A lysine on one of the target's helices stands out at this site, its long, positively charged side chain within reach of both binder helices. The target is a DNA-binding helix-turn-helix protein from Leptospira, or possibly one domain of it, and the binder is a 64-residue minibinder. Every structure and outcome here is a model's prediction, untested by experiment.

Target sequence: MDKDKRTRLKIILEYLKEEKGLNQGQVATMIGLTSGAVTKMLKNERAITNKTMLLFEHIHDISFEWFMSGFGEMILKKKGAIRSTDSNRELFQKILKRKGMIKLLESLLNLTDSQLSAVKNIVDNFKN

Starting binder: SEEILEILFAFHIQVLEIRQAVMEFFAKNPKDFSPKSVKAVNEIFDAIFEQLDDLSEEEEEEAQ

That lysine is the target's K51. Each mutant is made from, and compared with, the best binder so far, which we call the working design. Mutations are always in the binder.

## Position 52

Does predicted binding get worse or better with L52V?

Prediction: most likely neither. On binder helix 2, L52 hydrogen-bonds through its backbone to the target's K51. The pose shifts and valine only grazes that lysine, so the bond seems dispensable. We keep leucine.

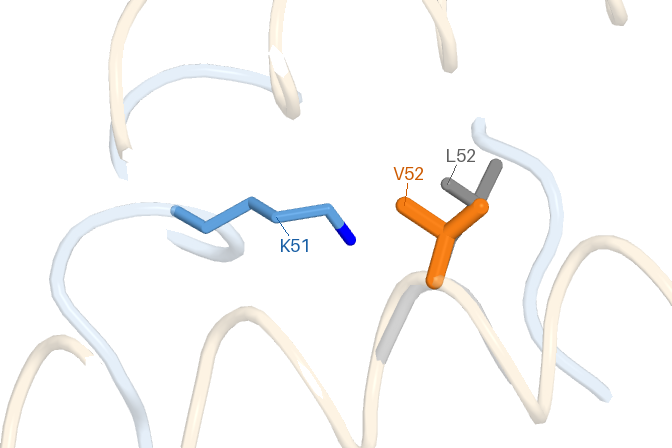
L52V beside the target's K51, with the old binder overlaid on the new pose, the old side chain gray, the new one orange and target residues blue. These views use one predicted model apiece and draw its polar contacts as dashes; some don't hold up in repeat predictions, and the text doesn't count them.

## Positions 52, 57 and 60

Which direction does modelled binding move with L52R/E57K/E60H?

Prediction: steeply downward. Besides L52's backbone bond, the working design has E57 against the target's T49, and E60 against T49 and N50, hydrogen-bonded to the backbone of N50 and K51. The mutant finds no reliable pose. Adding positive charge near the target's R46 and K51 may be repulsive, but no single mutation can be blamed.

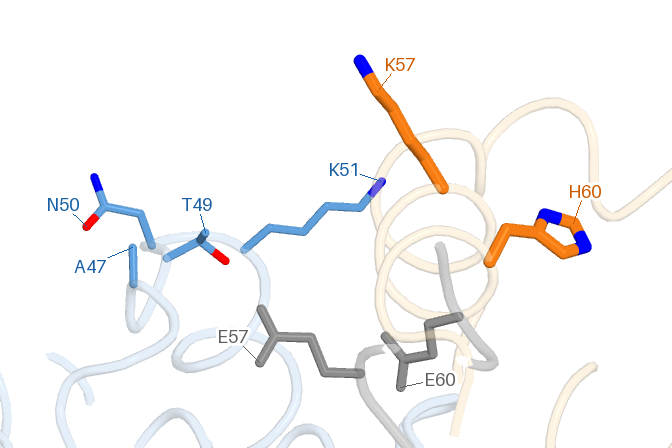
E57K and E60H with the target's A47, T49, N50 and K51.

## Position 56

Should we expect S56I to be a downgrade?

Prediction: yes, a severe one. S56, on helix 2, rests against the target's K51, and with isoleucine the model cannot place the binder confidently. A branched, nonpolar side chain may crowd a spot better suited to a compact polar one.

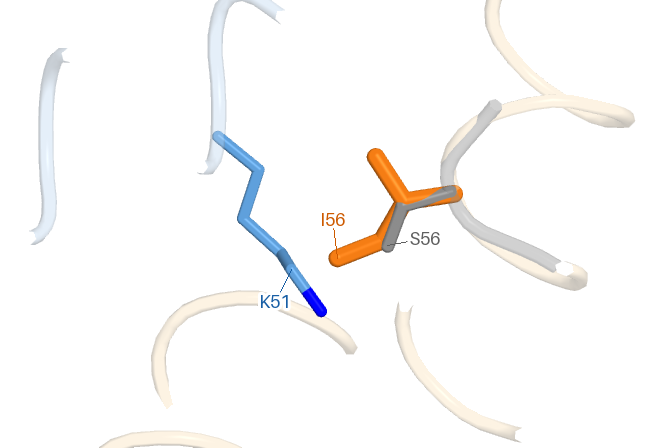
S56I overlaid on the earlier pose, beside the target's K51.

## Position 12

Is H12D likely to gain or lose affinity?

Prediction: likely to lose it. H12, on helix 1, hydrogen-bonds to the target's K51 and I31 backbone while packing against K51 and L55. Aspartate forms a salt bridge with K51 and still touches L55, but drops the I31 bond. As the pose shifts, binder I13 reaches L55 and binder L52 loses its backbone bond. A charge pair apparently cannot replace a ring that both packs and hydrogen-bonds.

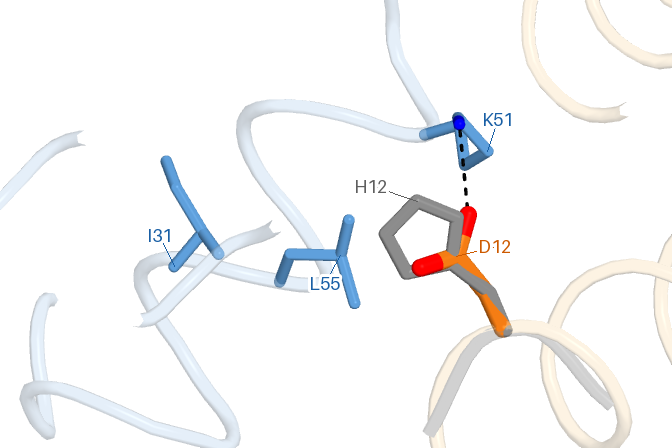
H12D with the target's I31, K51 and L55, the old binder overlaid on the new pose.

## Position 57

Is E57Q predicted to bind worse than the working design?

Prediction: no, about equally. The pose moves, yet glutamine lies against the target's T49 as glutamate did, suggesting that this contact needs no negative charge. The working design stands.

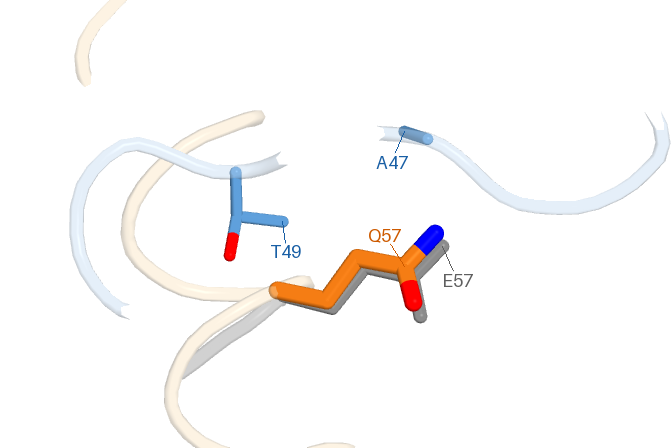
E57Q with the target's A47 and T49, the old binder overlaid on the new pose.

## Position 9

Does F9L make predicted binding worse or better?

Prediction: better, most likely. F9, on helix 1, lies against the target's L54, L55 and H58. In a shifted pose, leucine keeps both leucine contacts and trades H58 for K51, while binder L52 gives up its backbone bond. The smaller hydrophobic side chain may nestle more easily here. F9L enters the working design.

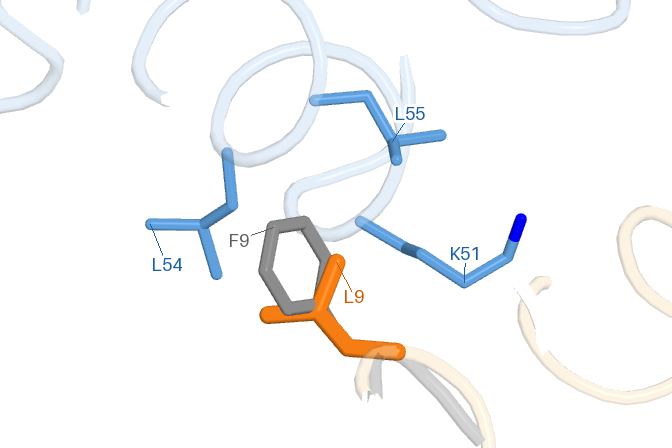
F9L with the target's K51, L54 and L55, the old binder overlaid on the new pose.

## Positions 25, 56 and 57

Which way does modelled binding go with F25L/S56D/E57M?

Prediction: upward. F25, on helix 1, had no steady partner, whereas leucine meets the target's L96 and K97. D56 keeps serine's contact with K51, a favorable neighbor for an acid, and adds packing and a hydrogen bond with the target's T49. M57 reaches R46 as well as T49.

The pose shifts: binder L5 meets the target's N50 and L54, binder V22 meets L96, and binder E60 lets go of N50 and K51. We cannot divide the credit, and all three mutations carry forward.

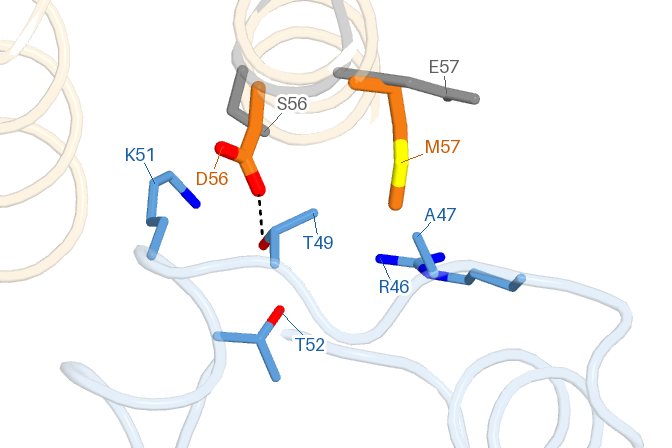
S56D and E57M with the target's R46, A47, T49, K51 and T52, the old binder overlaid on the new pose.

## Position 49

Would F49L count as a predicted downgrade?

Prediction: no, an upgrade. Both side chains pack from helix 2 onto the target's G32, in a loop. Glycine has no side chain, so leucine may allow a closer approach. In the shifted pose, binder D53 gains the target's L33, although binder R19 stops packing on T29 and binder V22 and L25 leave L96. We adopt F49L.

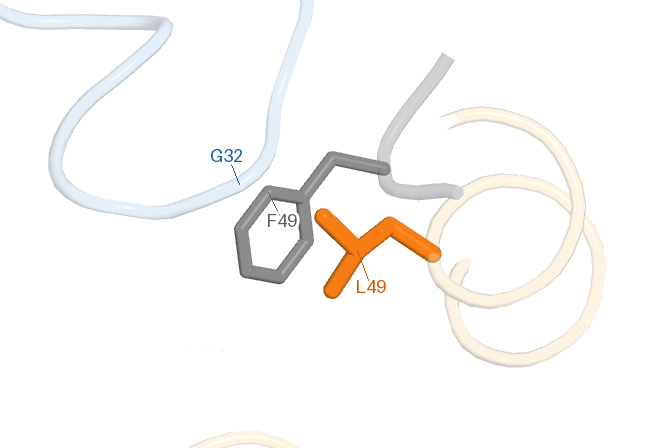
F49L beside the target's G32.

## Position 53

Should we expect D53A to gain or lose affinity?

Prediction: to lose a great deal. D53, on helix 2, forms a salt bridge with the target's R46 and packs against L33. Alanine, short and uncharged, hardly reaches either, and the pose moves. The aspartate probably anchors the helix to these loop residues.

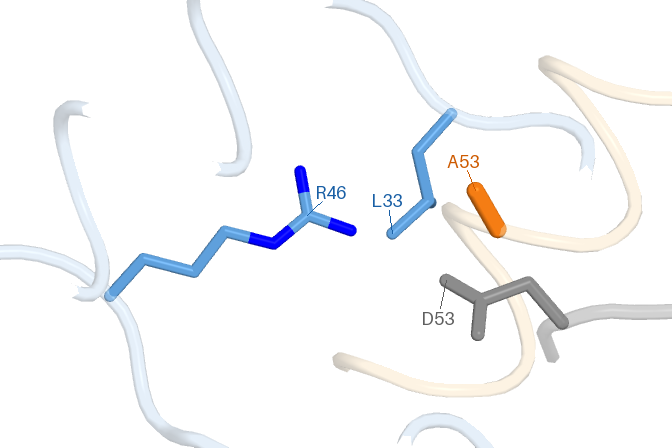
D53A with the target's L33 and R46.

## Position 60

Is E60Y a worse binder in the model?

Prediction: no, a better one. Near the end of helix 2, E60 now lies against the target's A47 and T49, and tyrosine keeps those partners in a shifted pose. The contacts alone do not explain the gain, though a flat ring may cover these small residues more fully. E60Y joins the working design.

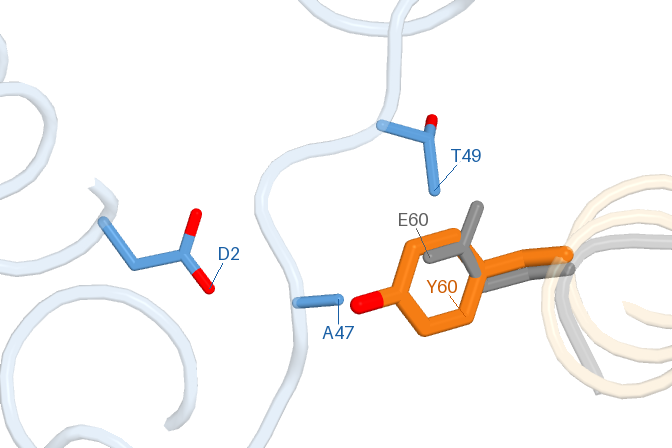
E60Y with the target's D2, A47 and T49, the old binder overlaid on the new pose.

## Positions 16, 21 and 56

Is predicted binding worse or better with L16K/A21V/D56E?

Prediction: most likely much worse. On helix 1, L16 packs against the target's I31 and I59, and A21 against Q93, while D56 on helix 2 holds T49 and K51. No dependable pose emerges for the mutant. A charge between two isoleucines is a plausible cause, but the larger side chains at 21 and 56 could also contribute.

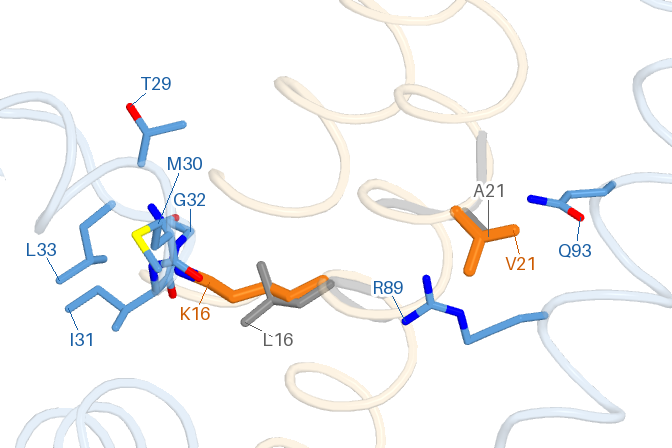
L16K and A21V overlaid on the earlier pose, with the target's T29 through L33, R89 and Q93.

## Positions 13, 17 and 22

Where does I13H/E17D/V22R take modelled binding?

Prediction: far downward. Along helix 1, I13 touches the target's H58, E17 hydrogen-bonds to T85, and V22 is back against L96. The mutant's placement is uncertain. It makes two hydrophobic side chains polar and shortens a hydrogen-bonding one, and any of these could be costly.

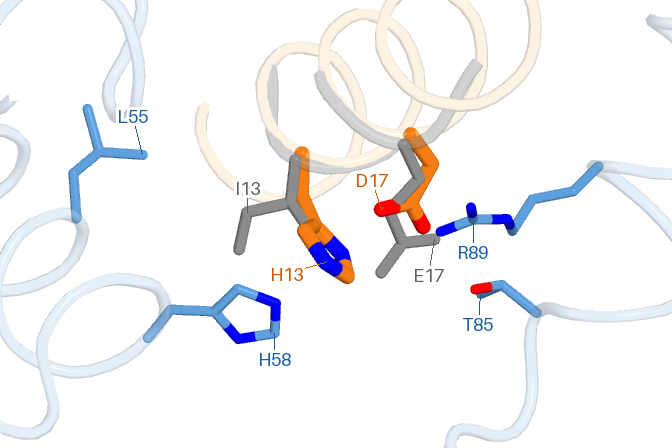
I13H and E17D overlaid on the earlier pose, with the target's L55, H58, T85 and R89.

## Position 52 again

Do we expect a downgrade from L52D?

Prediction: yes, a large one. L52 now only brushes the target's K51, yet aspartate leaves the model without a convincing pose. So light a contact cannot explain this. Since valine was tolerated earlier, the binder may need a hydrophobic residue here for its own packing.

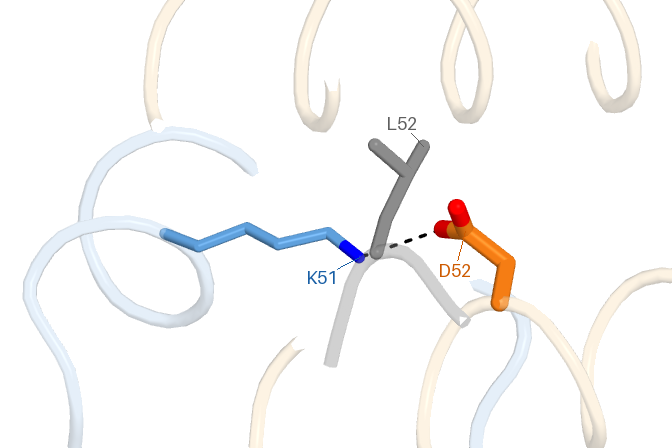
L52D beside the target's K51.

## Position 57 again

Is affinity likely to rise or fall with M57Y?

Prediction: likely to fall sharply. M57 spans the target's R46 and T49, but tyrosine keeps only R46. Glutamate, glutamine and methionine all reached T49, which suggests that a flexible chain fits here better than a rigid ring.

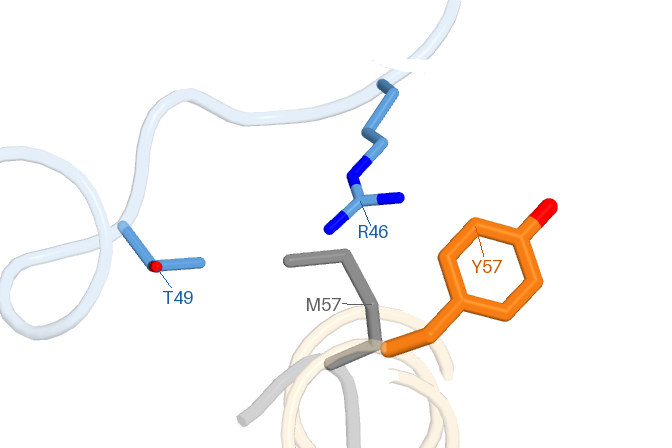
M57Y with the target's R46 and T49.

## Position 16

Is L16F expected to bind worse than the working design?

Prediction: yes, far worse. Leucine packs against the target's I31 and I59. Phenylalanine keeps I59 but exchanges I31 for M30 as the pose shifts. Both are hydrophobic, so the ring's size or shape is the likely problem.

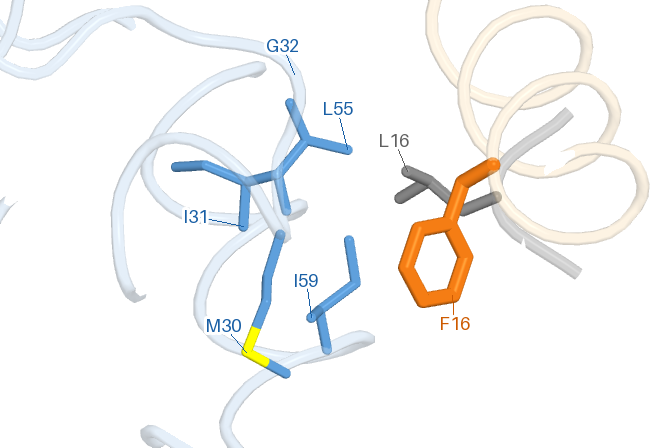
L16F with the target's M30, I31, G32, L55 and I59.

## Positions 36, 37 and 40

Does predicted binding worsen or improve with K36E/S37E/A40K?

Prediction: most likely neither. Early in helix 2, position 36 has no steady target partner before or after. S37 hydrogen-bonds to the target's E106, whereas E37 packs on I102. A40 skims E106 and L109, and K40 skims only E106. This edge seems tolerant, though the effects could cancel. We keep the working design.

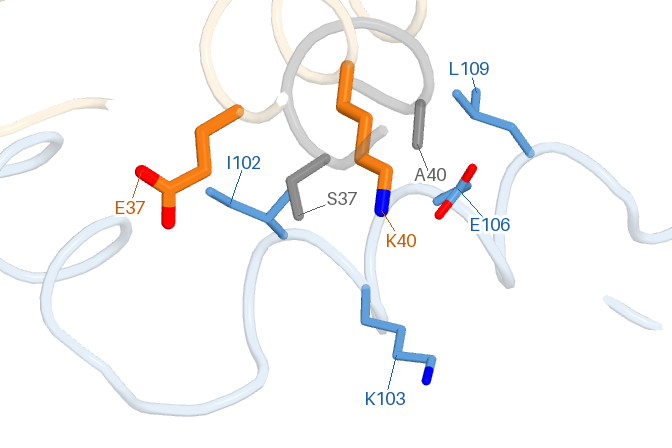
S37E and A40K with the target's I102, K103, E106 and L109.

## Position 37

Which direction does modelled binding move with S37E alone?

Prediction: nowhere; it stays about flat. The pose shifts, serine's hydrogen bond to the target's E106 disappears, and glutamate finds no steady partner. That bond evidently adds little, and the mutation is not carried forward.

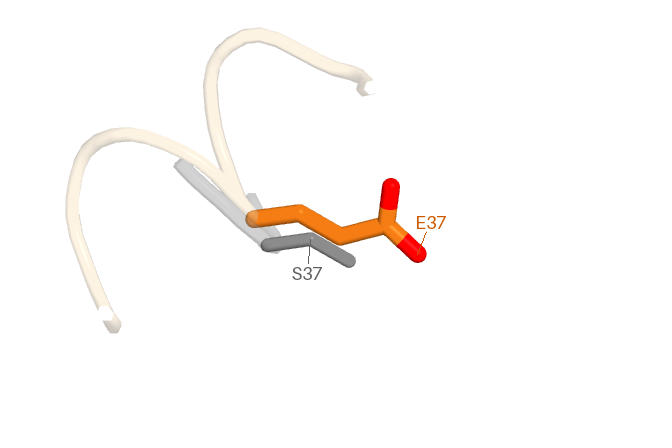
S37E with the old binder overlaid on the new pose and no target residue close enough to draw.

## What the target asks for

The best design carries F9L/F25L/F49L/S56D/E57M/E60Y. It has a confidently modelled interface and is predicted to bind far better than the starting binder.

Final binder: SEEILEILLAFHIQVLEIRQAVMELFAKNPKDFSPKSVKAVNEIFDAILEQLDDLDMEEYEEAQ

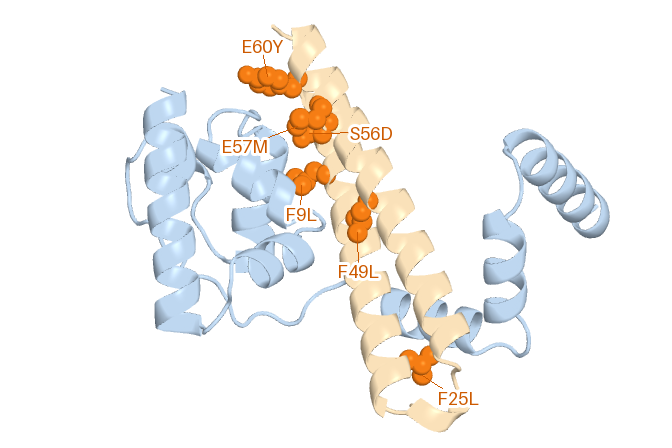
The final complex, with the target pale blue, the binder pale orange and side chains that differ from the start as orange spheres.

On binder helix 1, the predictions favor leucine at 9 against the target's L54 and L55, histidine at 12 bridging the I31 backbone and K51, and leucine at 16 against I31 and I59. Binder I18, V22, F26, F33, V41 and I44 extend the hydrophobic surface over the target's F92, L96, I102, L105 and L109, though none is tested alone.

On helix 2, they favor leucine at 49 over the target's G32, aspartate at 53 paired with R46, and tyrosine at 60 across A47 and T49. A short polar side chain at 56 and a flexible one at 57 suit the target's T49 and K51 region, although D56 and M57 arrive only as part of a group. Position 52 appears to need a hydrophobic residue, while 37 is forgiving.

The predictions argue against aromatic rings at 9, 16, 49 and 57, aspartate at 12 or 52, isoleucine at 56, and trimming away the acid at 53.